# Substitutions in a minibinder against a PqqD family protein

The target was a PqqD family protein from Bacillota.

Target sequence: MEIIKRYCIKPNFVLRRIAGEYAIVPVDVESELTNAVMQPNETAAFIWQTFQQPMTEAEVVEKVKQEFDAPEEVIQNAVHRFVVESLKLRILEEKIK

Starting binder sequence: PSPAEVDRLAARVGRDLLEIRRDDRIPKPVARRFAAGYIGMLMRRYPAYRDRFRQLLPAVYAAVDQ

Predicted complex (target, then binder):
């Protein structure tokens, strides 16, 4: 029996563009990210936007495949790395429901 | 990158950083700290043009104080 996990971007982060590049801006004064600048590339920004709703990795991979012309393995790895790194940075949270 | 390209980049960065302070989701002290950090990142990324990016700082601090 396998448990499928859903994830969602926390509400205390916004994605903005600065001179044509993406940047993640925390919206609270206590965020650890206020000391660092995160600049997702175009693919990571799309993954971010897709995770604005609770989604599994597989669901996000499918959405990315529809938008980007890349090998599925490359997309699977990009989504997984995004999830691992974003959980570590407390930008993404696991949803129970 | 050429000096002209960097000057255009710095101008766009300055404008867009000031627009972030107009985002109601972002507290003004947070926007100021983010902008200073972003400029610092650019100074490290483009060390030959450090002084040009440093010139963005006065506007970032002045606008937040209002």
């Amino acid at each position: 029996m396998e448990i499928i996990k859903r994830y969602c971007i926390k509400p205390n982060f916004v994605l903005r563009r600065i001179a044509g590049e993406y940047a993640i801006v925390p919206v609270d004064v206590e965020s650890e990210l206020t000391n660092a600048v995160m600049q997702p590339n175009e693919t990571a920004a799309f993954i971010w936007q897709t995770f604005q709703q609770p989604m599994t990795e597989a669901e996000v991979v499918e959405k990315v495949k529809q938008e980007f012309d890349a090998p599925e393995e490359v997309i699977q790895n990009a989504v997984h790395r995004f999830v691992v790194e974003s959980l570590k940075l407390r930008i993404l949270e696991e949803k129970i429901k | 990158p050429s000096p002209a390209e960097v000057d255009r980049l710095a101008a766009r960065v300055g404008r867009d950083l000031l627009e972030i302070r107009r985002d109601d989701r972002i507290p003004k002290p947070v926007a100021r700290r983010f902008a200073a950090g972003y400029i610092g990142m650019l100074m490290r990324r483009y060390p030959a043009y450090r002084d040009r990016f440093r010139q963005l700082l006065p506007a970032v601090y002045a606008a937040v104080d209002q």

Every structure and every effect on binding described here came from computation rather than measurement.

Variant 1. Together, L9I, D16Q and I26Y were predicted to diminish binding sharply. In the binder's first helix, Leu9 had only grazed the target's Ala19, while Asp16 had rested against the target's Ile18 and hydrogen-bonded to the backbone of Ala19. Ile26, in the binder's loop, had lain against the target's Val14 and Val25. The variant could not be placed reliably on the target, so no substitution could be singled out, and the starting design remained the running best.

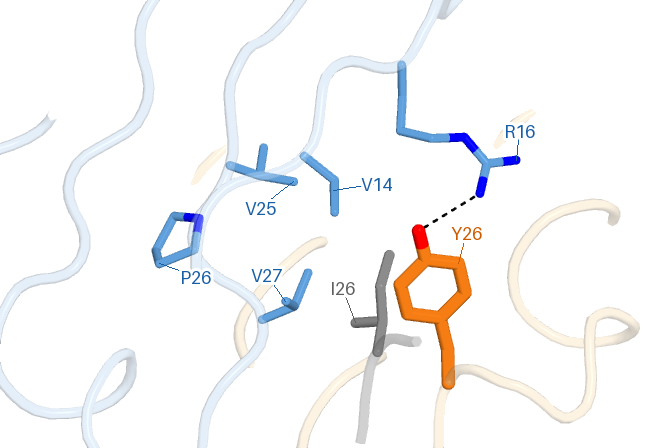
I26Y near the target's Val14, Val25 and Val27, with the old side chain in gray, the new one in orange and target residues in blue. Throughout, dashed lines are the polar contacts of just the one model drawn; some don't hold up in repeat predictions, and the text doesn't count them.

Variant 2. R25L, I26A and F34Y also brought a large predicted drop in binding, leaving no dependable model of the complex. Leucine removed a positive charge from the binder's loop, close to the target's Arg16, but alanine took away most of the side chain that had met the target's Val14 and Val25. On the binder's second helix, tyrosine added a hydroxyl to a ring that had sat against the target's Ile18 and Val25. Lost packing and a polar group in greasy surroundings were both plausible costs.

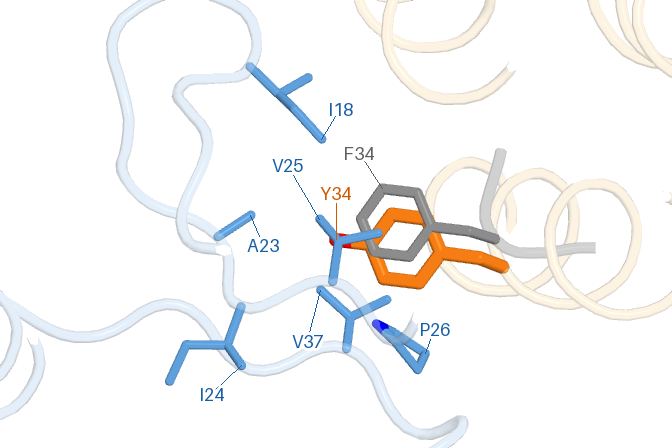
F34Y with the target's Ile18, Ile24, Val25 and Val37.

Variant 3. The combination of D16E, P27I and R45W was predicted to diminish binding greatly. Glutamate kept the charge of the binder's Asp16 but carried it one carbon farther out. Isoleucine replaced a rigid loop proline that had touched the target's Val27, and tryptophan replaced a second-helix arginine that had hydrogen-bonded to the target's Gln39. With no trustworthy binding arrangement to inspect, the cause stayed open.

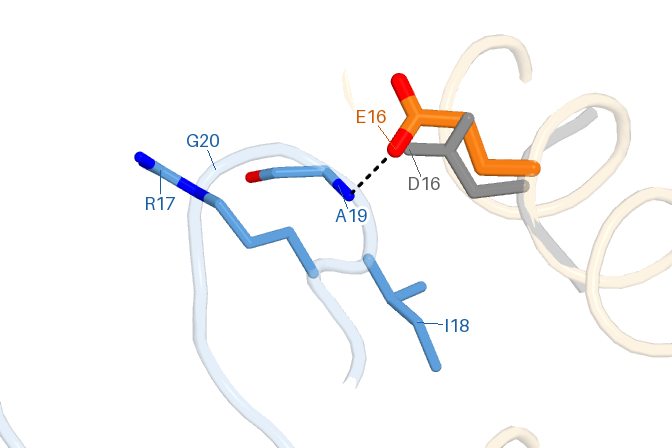
D16E beside the target's Arg17, Ile18, Ala19 and Gly20.

Variant 4. I20V, R25G and M41H were predicted to boost binding. In the binder's first helix, the smaller Val20 kept contact with the target's Arg16 but no longer reached Ile18. Gly25 merely brushed the target's Val27, and the charge that Arg25 had held near the target's Arg16 was gone. In the second helix, His41 met the target's Val37 and Gln39 as methionine had, adding a hydrogen bond to Gln39.

The neighbors shifted too. The binder's Asp24 took over from Asp23 as the salt-bridge partner of the target's Arg16 and settled against Val14. The binder's Ile26 left the target's Val14 and Val25, and its Val30 reached the target's Pro26. Relief of charge repulsion and a reseated loop may have helped, though no substitution was tested alone. All three were carried into the new running best.

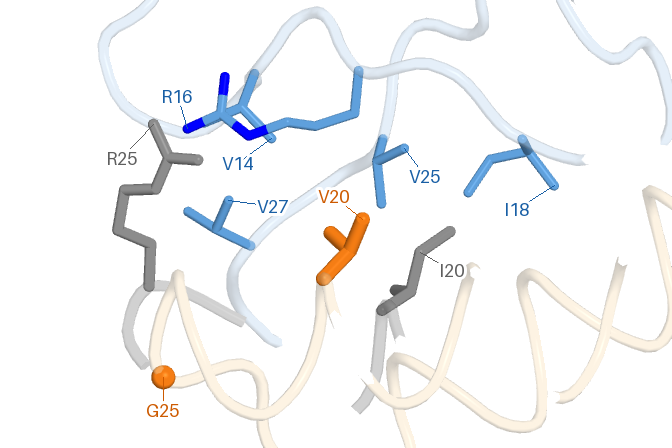
I20V and R25G near the target's Val14, Arg16, Ile18 and Val27.

Variant 5. With D23E and G37R, predicted binding rose again. Position 23, in the binder's first helix, had no lasting contact with the target as either acid. In the second helix, Gly37 had scarcely reached the target's Asn35 and Val37, whereas arginine lay along Asn35 and hydrogen-bonded to the backbone of the target's Leu33. The binder's Val30 also gained contact with the target's Glu32, and its Phe34 with the target's Ile24. Arginine's long reach into this polar loop seemed the likelier source of the boost, but the two came as a pair, and both were kept.

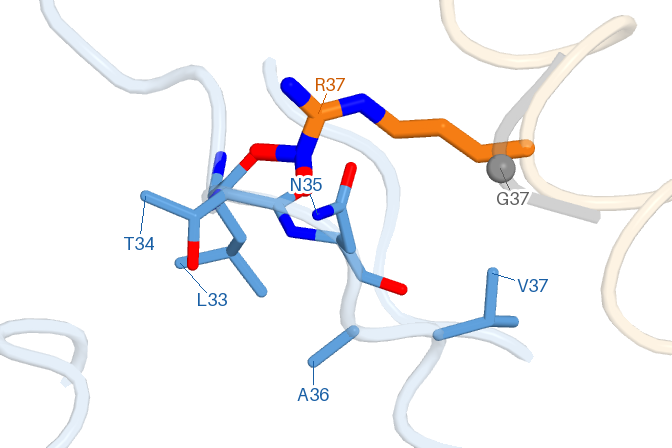
G37R alongside the target's Leu33, Thr34, Asn35 and Val37.

Variant 6. H41M, which restored the original second-helix residue, was predicted to boost binding and gave the next running best. Histidine had touched the target's Val37 and hydrogen-bonded to Gln39. Methionine gave up that bond and packed against both residues. Its flexible, nonpolar chain apparently suited this spot better than a polar ring did. This also suggested that the gain in variant 4 had come from the other substitutions.

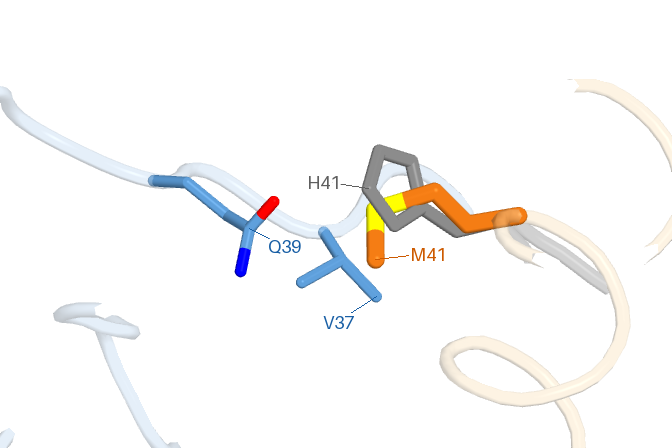
H41M next to the target's Val37 and Gln39.

Variant 7. D24E with Y38F was predicted to diminish binding. At the end of the binder's first helix, Glu24 preserved aspartate's contact with the target's Val14 and its salt bridge to Arg16. In the second helix, Phe38 still lay against the target's Ile18 and Val37, but without the hydroxyl it lost tyrosine's hydrogen bonds to the Ile18 backbone and to Gln39. The binder's Val30 and Met41 each lost a contact as well. New salt bridges, from the binder's Glu23 and Arg45 to the target's Arg16 and Glu21 respectively, did not make up the difference. The missing hydroxyl was the more obvious suspect, and the running best stood.

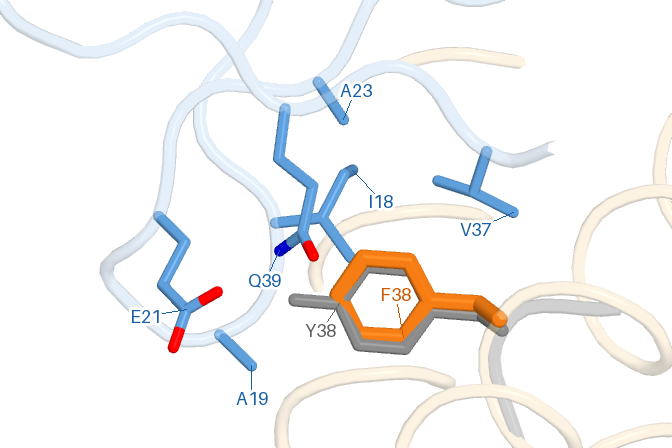
Y38F among the target's Ile18, Glu21, Val37 and Gln39.

Variant 8. A steep fall in predicted binding followed V30N and M41N, both in the binder's second helix. Val30 had nestled among the target's Pro26, Asp28, Val29 and Glu32, but asparagine only skimmed Asp28. Asn41 likewise hardly reached the target's Val37 and Gln39. The binder's Asp24, Phe34 and Tyr38 also lost some packing. Putting short polar amides at two nonpolar contact points probably loosened the interface as a whole.

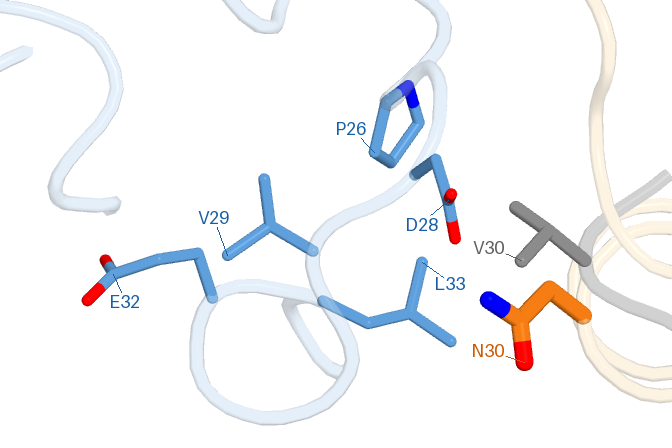
V30N with the target's Pro26, Asp28, Val29 and Glu32.

Variant 9. R12H, I26V and V30F were predicted to diminish binding by a wide margin. The binder's His12, in the first helix, still touched the target's Ala19, and Val26, in the loop, still touched the target's Val27. Phe30 traded the target's Pro26 for Val27 while keeping valine's other partners. Nearby, the binder's Arg37 lost a salt bridge to the target's Glu32 that it had made in the running best. The ring may have been too bulky for valine's place, although these modest contact changes did not fully explain so large a loss.

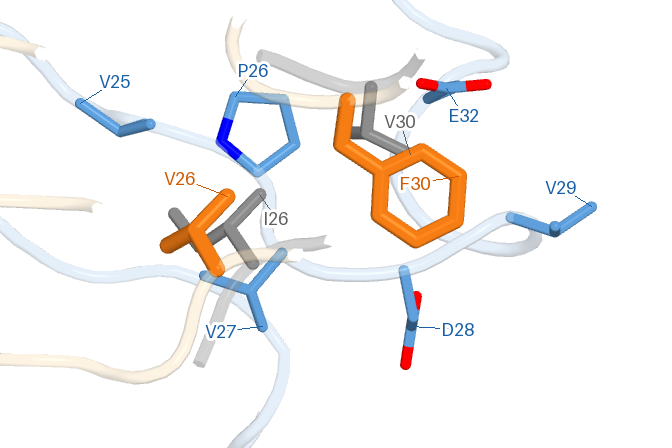
V30F and I26V near the target's Pro26, Val27, Val29 and Glu32.

Variant 10. D16Y alone was enough to diminish predicted binding severely, and no credible complex emerged. Aspartate had fitted against the target's Ile18 while hydrogen-bonding to the backbone of Ala19. A short side chain with an oxygen at just that distance seemed to matter here. That reading would also fit the longer glutamine and glutamate of variants 1 and 3, though those had come with other changes.

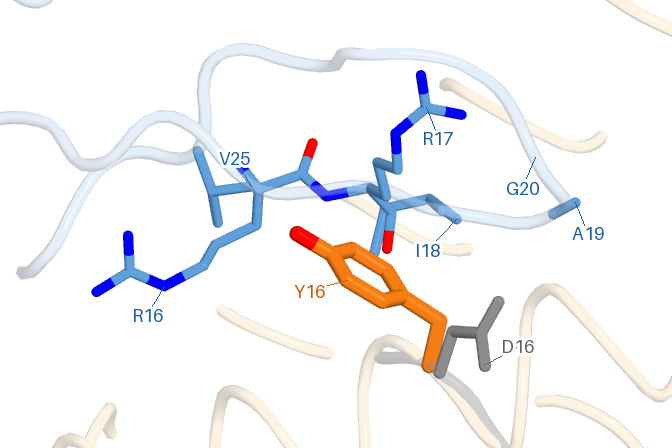
D16Y laid onto the earlier design's pose, near the target's Arg17, Ile18, Ala19 and Gly20.

Variant 11. R12Q and R37Q were predicted to diminish binding. The binder's Gln12 kept the contact with the target's Ala19. Gln37, shorter than arginine and uncharged, lost both the salt bridge to the target's Glu32 and the packing on Asn35, leaving only faint contact with Thr34 and Val37. This pointed to position 37 as the likelier cause, in keeping with variant 5.

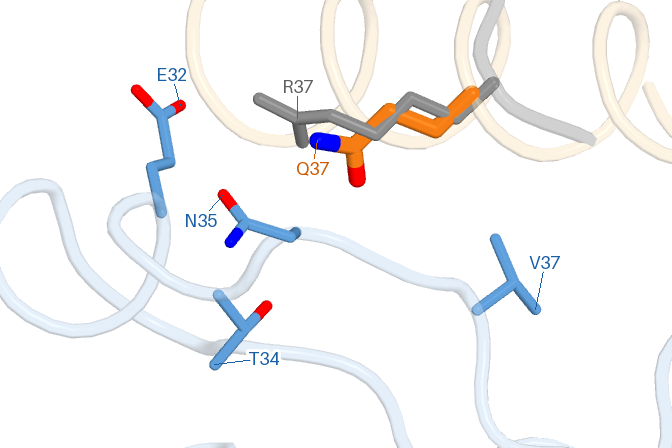
R37Q near the target's Glu32, Thr34, Asn35 and Val37.

Variant 12. On its own, I26Q lowered predicted binding. Glutamine in the binder's loop kept isoleucine's contact with the target's Val27 and added a hydrogen bond to the backbone of Pro26, and the binder's Asp24 and Pro27 picked up contacts nearby. However, the binder's Leu17 parted from the target's Ile18, and its Val30 and Arg33 both lost hold of the target's Glu32. The new bond may have come at the price of a poorer fit for the two helices.

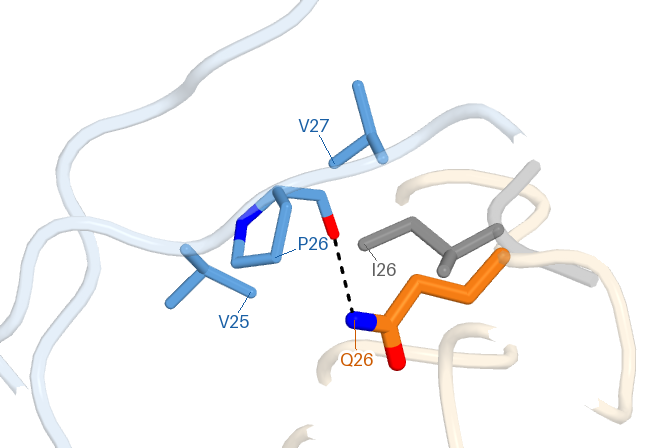
I26Q beside the target's Val25, Pro26 and Val27.

Variant 13. Pairing V30G with Y38F was predicted to diminish binding heavily. Lacking a side chain, the binder's Gly30 kept none of valine's contacts with the target's Pro26, Asp28, Val29 and Glu32, and glycine also tends to destabilize a helix. Phe38 again lost the hydrogen bonds to the target's Ile18 backbone and Gln39. The loss was larger than in variant 7, which shared Y38F, suggesting that the valine mattered in its own right.

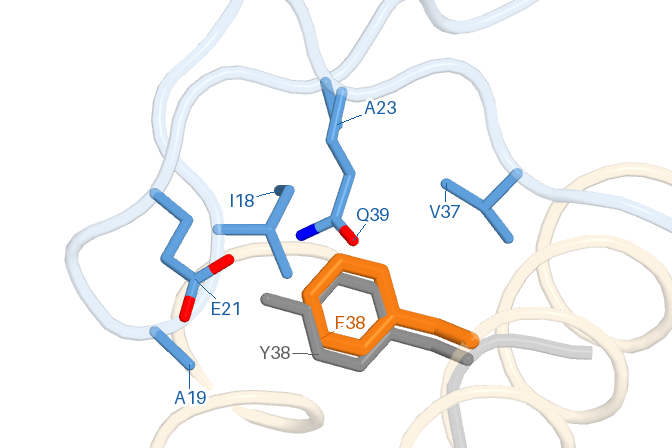
Y38F with the target's Ile18, Ala19, Val37 and Gln39.

Variant 14. Predicted binding fell drastically with D16W, R33K and F34K, and the binder's position on the target became uncertain. Tryptophan put another large ring in place of the binder's Asp16. In the second helix, lysine kept the charge of Arg33, which had paired with the target's Glu32. Lys34, however, brought a charge to where phenylalanine had covered the target's Ile24, Val25, Pro26 and Val37. Either the bulk at 16 or the charge at 34 could plausibly have disrupted the interface.

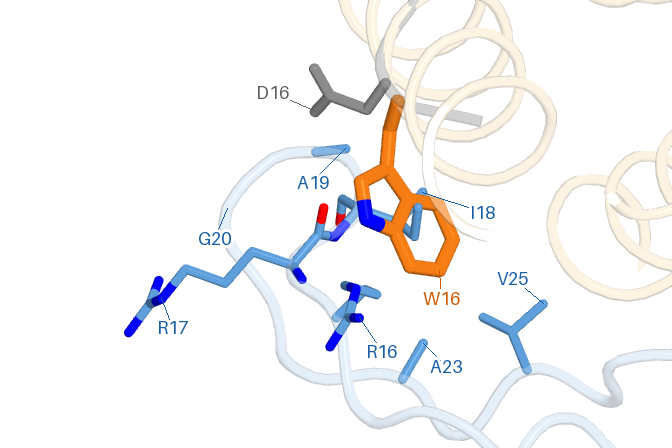
D16W laid onto the earlier design's pose, near the target's Arg16, Ile18, Ala19 and Gly20.

Variant 15. R12W, V13L and D24E, all in the binder's first helix, were predicted to diminish binding. Trp12 stayed against the target's Ala19, and Glu24 kept the contact with the target's Val14 and the salt bridge to Arg16. Leu13, although larger than valine, only glanced off the target's Ile18 and Ala19. The binder's Leu17 also lost the target's Ile18, and its Phe34 lost the target's Ile24. Poorer nonpolar packing was a reasonable explanation, though a cost from D24E, shared with variant 7, could not be excluded.

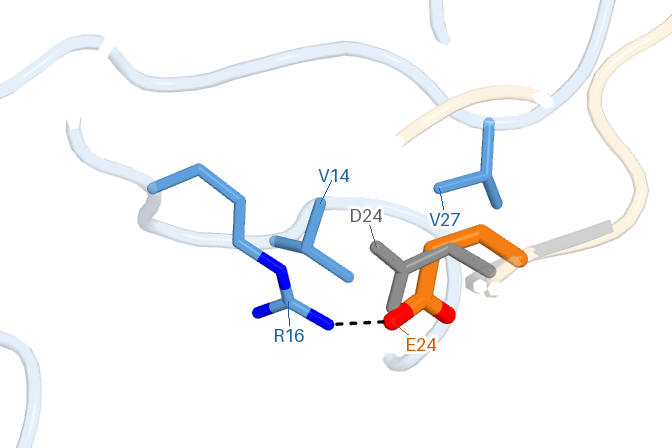
D24E near the target's Val14, Arg16 and Val27.

Variant 16. V13L, I26F and Y38L were predicted to diminish binding strongly, with no reliable complex to examine. The binder's Val13 had met the target's Ile18, and its Ile26 the target's Val27, and both were replaced by larger side chains. Leucine at 38 removed the aromatic ring along with the hydroxyl that had bonded to the target's Ile18 backbone and Gln39. Their separate contributions could not be resolved.

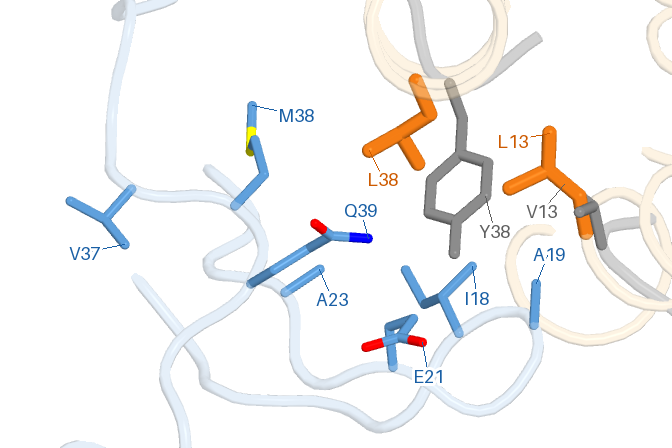
Y38L and V13L around the target's Ile18, Ala19, Val37 and Gln39.

The best design overall was variant 6, which differed from the start by I20V, D23E, R25G and G37R. It was predicted to bind far better than the starting design, and its interface was modelled with confidence.

Final binder sequence: PSPAEVDRLAARVGRDLLEVRREDGIPKPVARRFAARYIGMLMRRYPAYRDRFRQLLPAVYAAVDQ

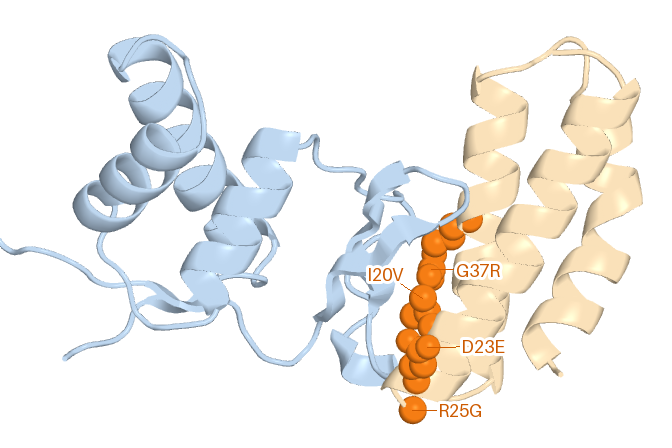
The whole final complex, with the target in pale blue, the binder in pale orange and the side chains that differ from the start as orange spheres.

For this target, the predictions favored a close nonpolar fit held by a few well-placed polar groups. The binder's Val13 and Leu17 covered the target's Ile18, its compact Val30 sat among the target's Pro26, Asp28, Val29 and Glu32, and its Phe34 covered the target's Ile24, Val25, Pro26 and Val37. Single substitutions gave the clearest preferences: aspartate over tyrosine at binder position 16, isoleucine over glutamine at 26, and methionine over histidine at 41.

Combined substitutions suggested the rest. The binder did best with tyrosine at 38, bonding to the target's Ile18 backbone and Gln39, and with arginines at 33 and 37 facing the target's Glu32. Near the target's Arg16, the favored arrangement was an aspartate at binder position 24, a valine at 20 and no positive charge at 25. The predictions argued against longer or bulkier side chains at 16, against glycine, asparagine or phenylalanine at 30, against polar groups at 34, and against giving up nonpolar packing for one more hydrogen bond.